Biochemist: The target is a glyoxalase-like domain-containing protein from Actinomycetes. Its site mixes acidic side chains and exposed loop backbone with a few aromatic rings. How does a binder compete with water for such a polar surface?

The target sequence is: MPHRSRLAVLLLDLPPAHHAAGTAFWAGATGRTAAPDPADDSWASLGSLAGGLHLEVQRTGEGTPPRWHVDVETDDVPAEVARLETLGARRLADMGSFWQMTDPAGLVFCVVGVQTGEAFERYAVAWP

The starting design, a 77-residue minibinder, is: GMKEYLEELVEEIKKDKEVYNILVKGGSSAFDKEFKKFAEKLEKRIGRKLSDEEYFLVYRYFRNAVRKFRKEAAEAQ

Predicted structure:
Amino acid sequence: MPHRSRLAVLLLDLPPAHHAAGTAFWAGATGRTAAPDPADDSWASLGSLAGGLHLEVQRTGEGTPPRWHVDVETDDVPAEVARLETLGARRLADMGSFWQMTDPAGLVFCVVGVQTGEAFERYAVAWP
Amino acid sequence: GMKEYLEELVEEIKKDKEVYNILVKGGSSAFDKEFKKFAEKLEKRIGRKLSDEEYFLVYRYFRNAVRKFRKEAAEAQ
Repeated sequence: MPHRSRLAVLLLDLPPAHHAAGTAFWAGATGRTAAPDPADDSWASLGSLAGGLHLEVQRTGEGTPPRWHVDVETDDVPAEVARLETLGARRLADMGSFWQMTDPAGLVFCVVGVQTGEAFERYAVAWP
Repeated sequence: GMKEYLEELVEEIKKDKEVYNILVKGGSSAFDKEFKKFAEKLEKRIGRKLSDEEYFLVYRYFRNAVRKFRKEAAEAQ
């Protein structure tokens, strides 16, 4: 069960009713340009922060609340899910390739595989 | 370029019954192992390492492709 993980992505979840205005606001607030993913226009990048932390916008489902969430990236999703459960996280949804979870306060986050390449190798924390 | 290589690699997976079935039926560990192979093949074709920004986009591309495989496989049942 030794494995590594880190916070890799800060995501702005915006339902359709708020997506355009919210994206424009946060692009302006951060001095960035939203770059839609050419393969999936529900995603747009606002660029990378220090440490290879990606700042992203996701268009979510109608009626869902606007929110920020984080992605935890890991080289062992089952092990990281189990570790976070010992800290009080709860599983919310099995997304197949990753897990959606809540922290003890109910904040939603995702546990995903490695998606940042060298930044993961440089900054990830090792767990026994 | 990059787009054409990505399309070729996805088509190779569709034709490789063993890999396709692993991705359709497997969990996060199978997904991560196959993604690493996919990224390495792409780097070989482009002749260089992916930048961190490219790696992130390629990961999402691969995840979207696997979601489509799973949807297609479910519809075929």

Structural biologist: In general, it has to replace the hydrogen bonds that water supplies while burying some nonpolar surface. This design reaches the site mainly with helix 4, helped by helix 3. The structures and binding effects here, however plausible, are computed rather than measured. Each mutant is compared with the template, meaning the best design so far.

Biochemist: Say we engineer R60Y into the binder. Gain, loss, or no real change in binding?

Structural biologist: A large predicted loss. Binder R60, on helix 4, forms salt bridges with target D37 and E56 and lies against target W43. With tyrosine, no reliable bound arrangement emerges. A ring could suit the tryptophan but offers the acids no positive charge, which probably matters. The starting design remains the template.

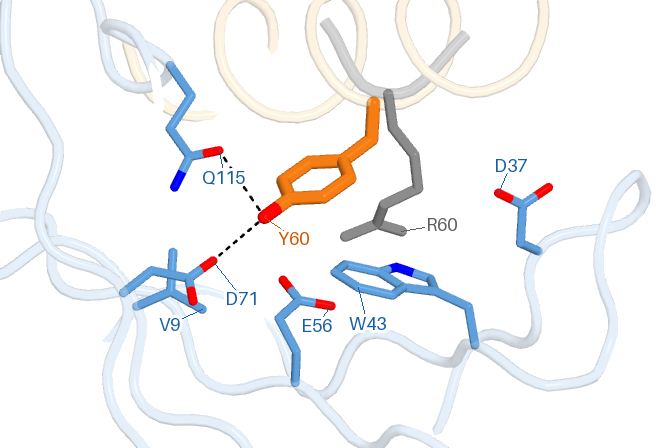
R60Y near target D37, W43 and E56, with the old side chain gray, the new one orange and target residues blue. Only one of the repeated predictions is pictured each time, with dashes for its possible hydrogen bonds; the description keeps to bonds found in a majority of the models.

Biochemist: Does the Y55A mutant retain, exceed, or fall short of the template's binding?

Structural biologist: It is predicted to fall far short. Binder Y55, also on helix 4, rests along the target loop at Q115, T116 and G117. Alanine removes the ring, and the binder can no longer be placed with confidence. The loop seems to need a broad surface against it.

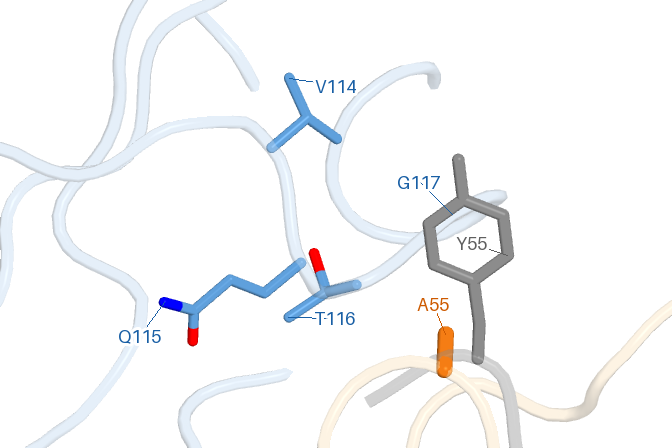
Y55A beside target V114, Q115, T116 and G117.

Biochemist: So if I introduce Y55S, does binding go down?

Structural biologist: Yes, predicted binding drops sharply, again without a dependable model of the complex. Serine has a hydroxyl, as tyrosine does, but is presumably too short to cover target Q115 through G117. The template keeps Y55.

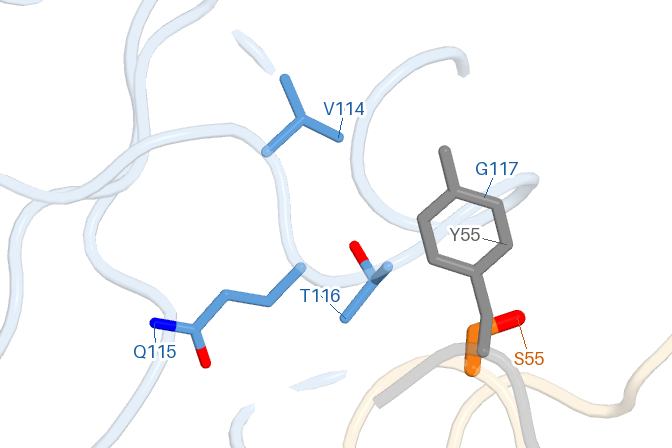
Y55S with the target stretch from V114 to G117.

Biochemist: Can you tell me whether D32S improves affinity?

Structural biologist: Yes, predicted affinity improves. Binder position 32, on helix 3, only grazes target V77 and G113 with either side chain. The changes lie elsewhere: binder S28 leaves target V77, meets target S97, and hydrogen-bonds to target D94, partly through backbone. Meanwhile, binder F56 loses target V9, and binder Y59 loses its hydrogen bond to the target G113 backbone. Removing a negative charge may let helix 3 settle better against an acidic target. D32S joins the template.

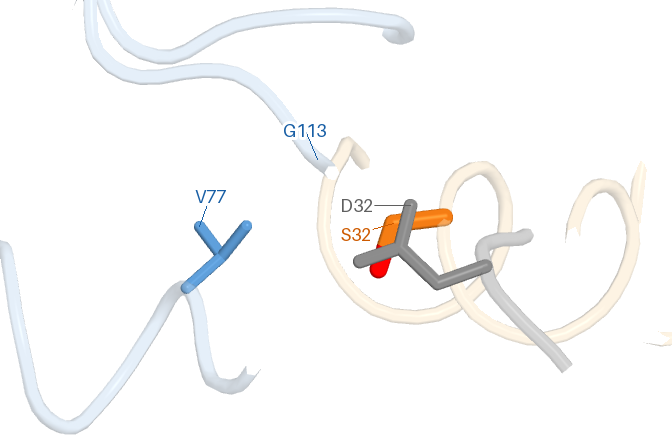
D32S near target V77 and G113.

Biochemist: Suppose we make S28G. Gain, loss, or no real change?

Structural biologist: A large loss in modelled binding, so S28 stays. In the template, this serine bonds to target D94 and nestles against target S97 and F98. The glycine mutant has no convincing placement. Glycine both removes the hydroxyl and tends to loosen helices, and either could contribute.

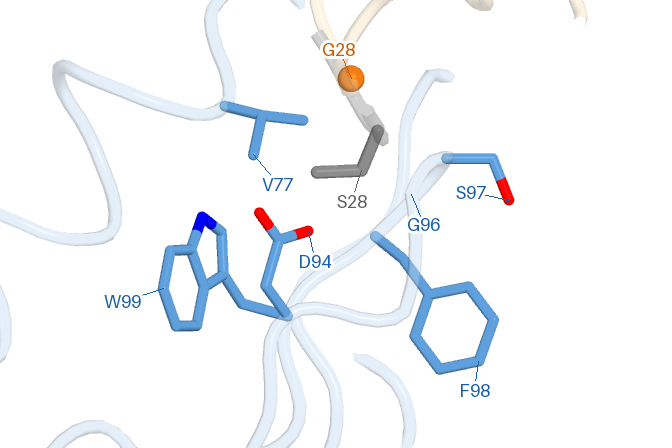
S28G among target D94, S97 and F98.

Biochemist: Does Y55F retain the template's binding, exceed it, or fall short?

Structural biologist: It retains it in the prediction. Phenylalanine covers target V114 through G117 just as tyrosine now does, although binder D52 stops packing against target A119. Together with the alanine and serine mutants, this suggests that the ring matters and the hydroxyl is dispensable. With no clear gain, the template is unchanged.

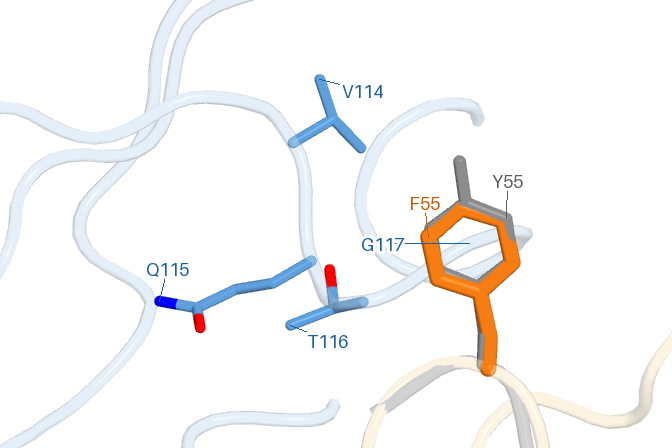
Y55F alongside target V114, Q115, T116 and G117.

Biochemist: If I introduce F56Y, does binding go down?

Structural biologist: No, it is predicted to go up. Binder F56, on helix 4, touches target H54, E56 and Q115, with a backbone-to-backbone hydrogen bond to the last. Tyrosine stays against H54 and trades the other contacts for a hydrogen bond to target E56. Binder R60 also gains a salt bridge to target D40, and binder R63 a hydrogen bond to target S97, while some packing on target T116 and A119 is lost. A hydroxyl donating to a carboxylate is a plausible benefit, though those other shifts may contribute. F56Y is carried forward.

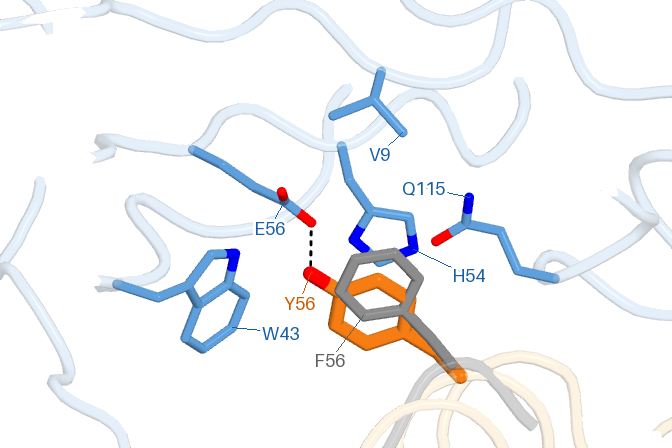
F56Y near target H54, E56 and Q115.

Biochemist: Would N64L improve affinity?

Structural biologist: No, predicted affinity drops. Binder N64, on helix 4, hydrogen-bonds to target D37 and touches target A39, whereas leucine merely brushes target A39 and D40. Binder R60 also loses its bridge to target D40. Some packing appears elsewhere, but this acidic loop seems to prefer a polar partner. The template keeps N64.

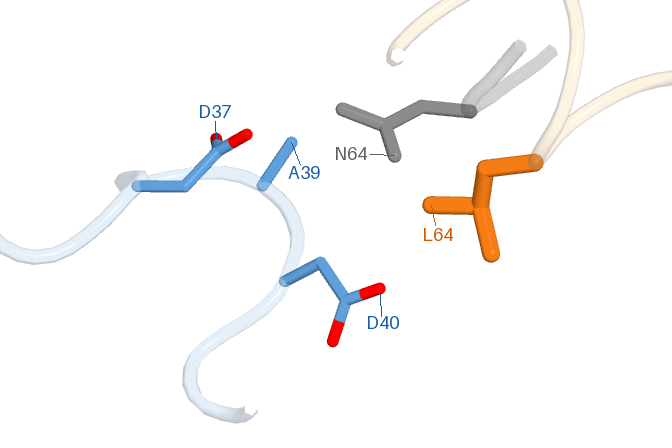
N64L beside target D37, A39 and D40.

Biochemist: Say we engineer S29T and F69L together. Gain, loss, or no real change?

Structural biologist: A large predicted loss, and neither is kept. Binder S29, on helix 3, sits against target P78, which threonine hardly reaches. Binder position 69, on helix 4, has no lasting target contact before or after. Binder Y55 and Y56 actually gain packing, so the contacts explain the size of the loss poorly, and this pair cannot apportion blame.

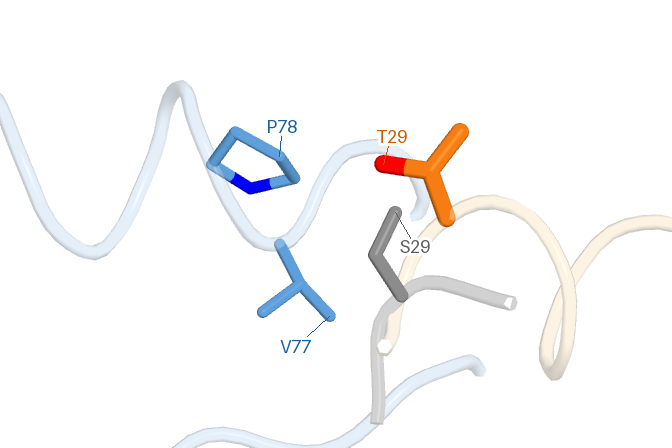
S29T, from the mutant also carrying F69L, near target V77 and P78.

Biochemist: Does Y5H with S29T retain, exceed, or fall short of the template's binding?

Structural biologist: It falls far short in the prediction. Binder position 5, on helix 1, makes no consistent target contact as tyrosine or histidine, and T29 here preserves the contact with target P78. Packing even increases elsewhere. An effect on the binder's own fold is possible, but the interface offers no clear reason.

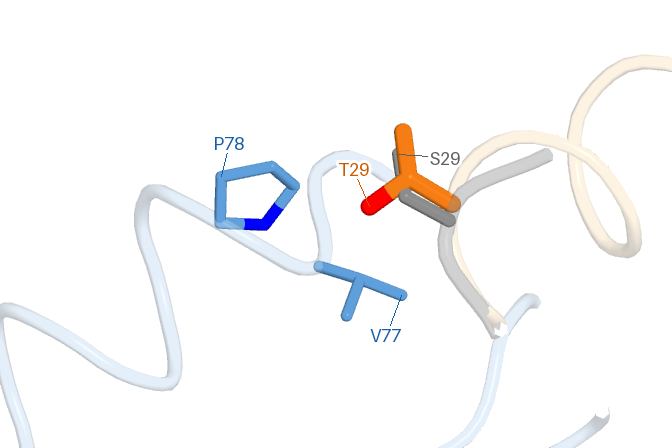
S29T, from the mutant also carrying Y5H, near target V77 and P78.

Biochemist: So if I introduce S28Q and R60V, does binding go down?

Structural biologist: Yes, computed binding drops steeply, with no trustworthy bound structure. Glutamine may be too long for the serine's niche by target D94, S97 and F98. Valine cannot reproduce the arginine's salt bridges, now to target D37 and D40, and has less reach toward target W43. Either edit or both could be responsible.

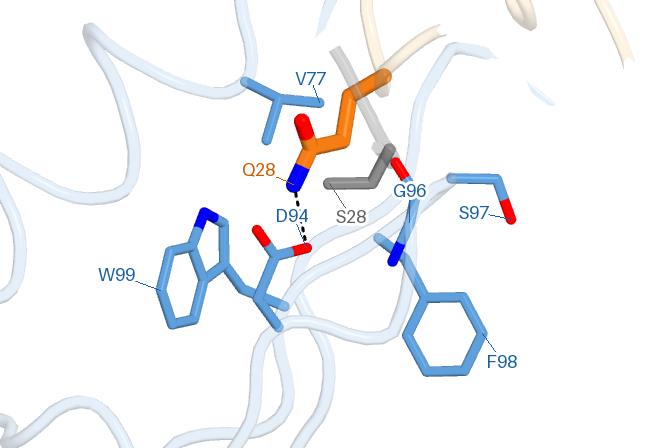
S28Q among target D94, S97 and F98.

Biochemist: Can you tell me whether S29T alone improves affinity?

Structural biologist: No, predicted affinity drops, though less than in either pair containing it. Threonine still meets target P78, while binder Y55 gains target T116 and binder Y56 gains target Q115, so the contacts don't account for it. Threonine's branched side chain may fit helix 3 less comfortably. S29 stays.

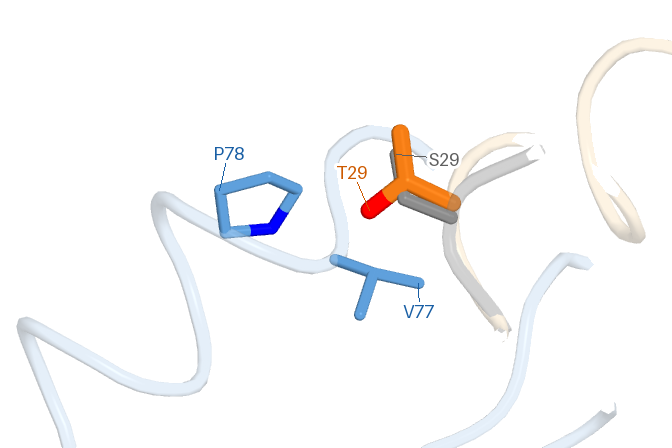
S29T alone beside target V77 and P78.

Biochemist: Suppose we combine F69L and R70K. Gain, loss, or no real change?

Structural biologist: No real change is predicted, and the template stands. Binder R70, on helix 4, lies against target G96 and hydrogen-bonds to its backbone, while lysine only skims it. Binder position 69 still has no persistent target contact. That hydrogen bond looks expendable, unless the edits offset each other.

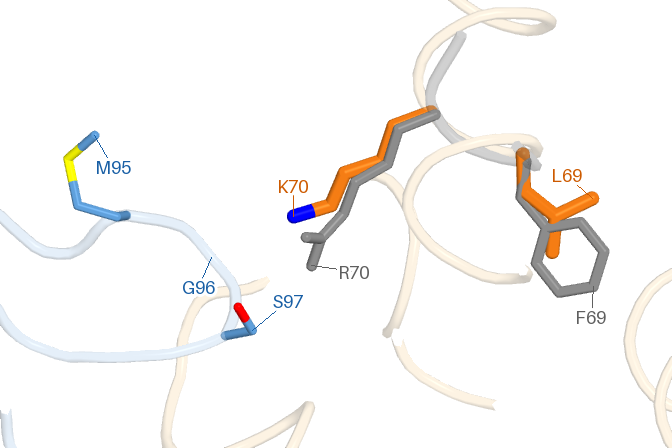
R70K and F69L with target M95, G96 and S97.

Biochemist: Does Y55L retain, exceed, or fall short of the template's binding?

Structural biologist: It is expected to fall short. Binder Y55 touches target V114, Q115 and G117, while leucine touches Q115 and T116. Binder D52 picks up target G117, and binder Y56 target Q115. The loss is milder than with alanine or serine, suggesting that bulk helps but a flat ring fits this loop better. Y55 remains.

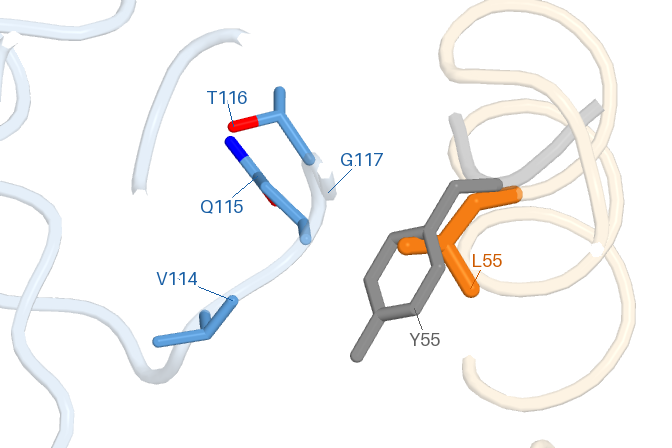
Y55L beside target V114 through G117.

Biochemist: If I introduce D52H and Y59M, does binding go down?

Structural biologist: No, predicted binding goes up. Both sit on helix 4. Binder D52 hydrogen-bonds to the backbone of target E118 and A119. Histidine instead bonds to target H54 and fits against target G52, T116 and A119. Binder M59 touches target Q115, as tyrosine does. Binder Y55 regains target T116, and binder Y56 gains packing on target V9 and E56 but loses its hydrogen bond to the latter. Histidine's new contacts are an attractive explanation, but neither edit is tested alone. Both enter the template.

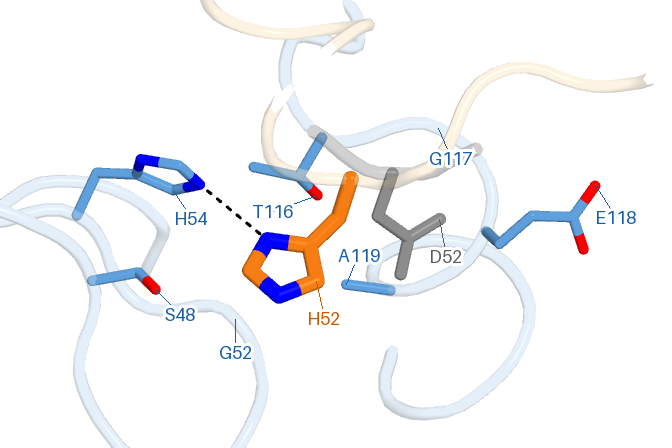
D52H among target G52, H54, T116, E118 and A119.

Biochemist: Would K49A improve affinity?

Structural biologist: No, predicted affinity drops greatly, and the binder's placement becomes uncertain. Binder K49 lies in a loop with no stable target contact, so direct contacts don't explain this. The lysine might support that loop or attract the acidic target from a distance. It stays.

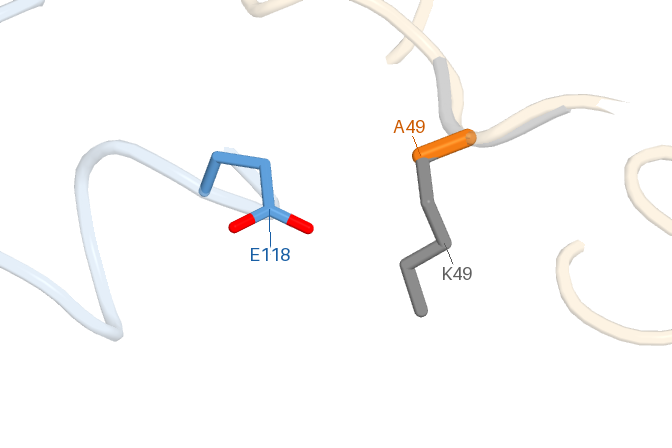
K49A, laid onto the template's pose, with target E118.

Biochemist: Which design comes out best overall?

Structural biologist: The one carrying D32S, D52H, F56Y and Y59M. It is predicted to bind far better than the starting design, with a confidently modelled interface.

Its sequence is: GMKEYLEELVEEIKKDKEVYNILVKGGSSAFSKEFKKFAEKLEKRIGRKLSHEEYYLVMRYFRNAVRKFRKEAAEAQ

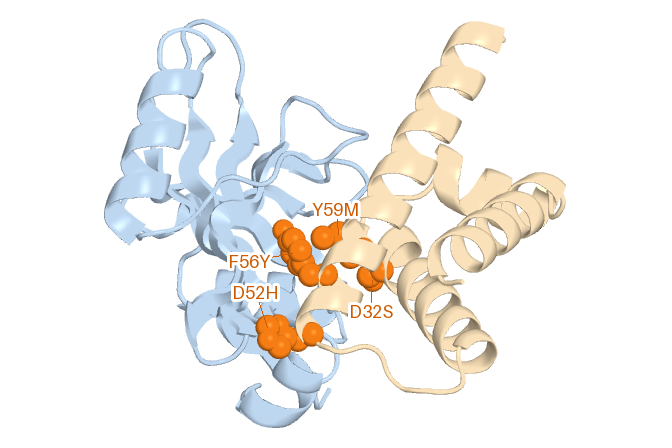
The final complex, with the target pale blue, the binder pale orange and side chains that differ from the start as orange spheres.

Biochemist: So what does this target want from a binder?

Structural biologist: On binder helix 4, the predictions favor an aromatic ring at 55 against the target's V114 to G117 loop, and tyrosine at 56 beside target H54 and E56. They favor arginine at 60 and a hydrogen-bonding asparagine at 64 for the acidic loop holding target D37 and D40. Histidine at 52 and methionine at 59 are favored as a pair.

On binder helix 3, they favor serines: at 28 to bond with target D94, at 29 against target P78, and at 32 in place of aspartate. They argue against shrinking the ring at 55, putting glycine at 28 or threonine at 29, or offering hydrophobic side chains to the acidic loop. They also favor keeping binder K49, since a residue without a steady target contact is not necessarily free to change.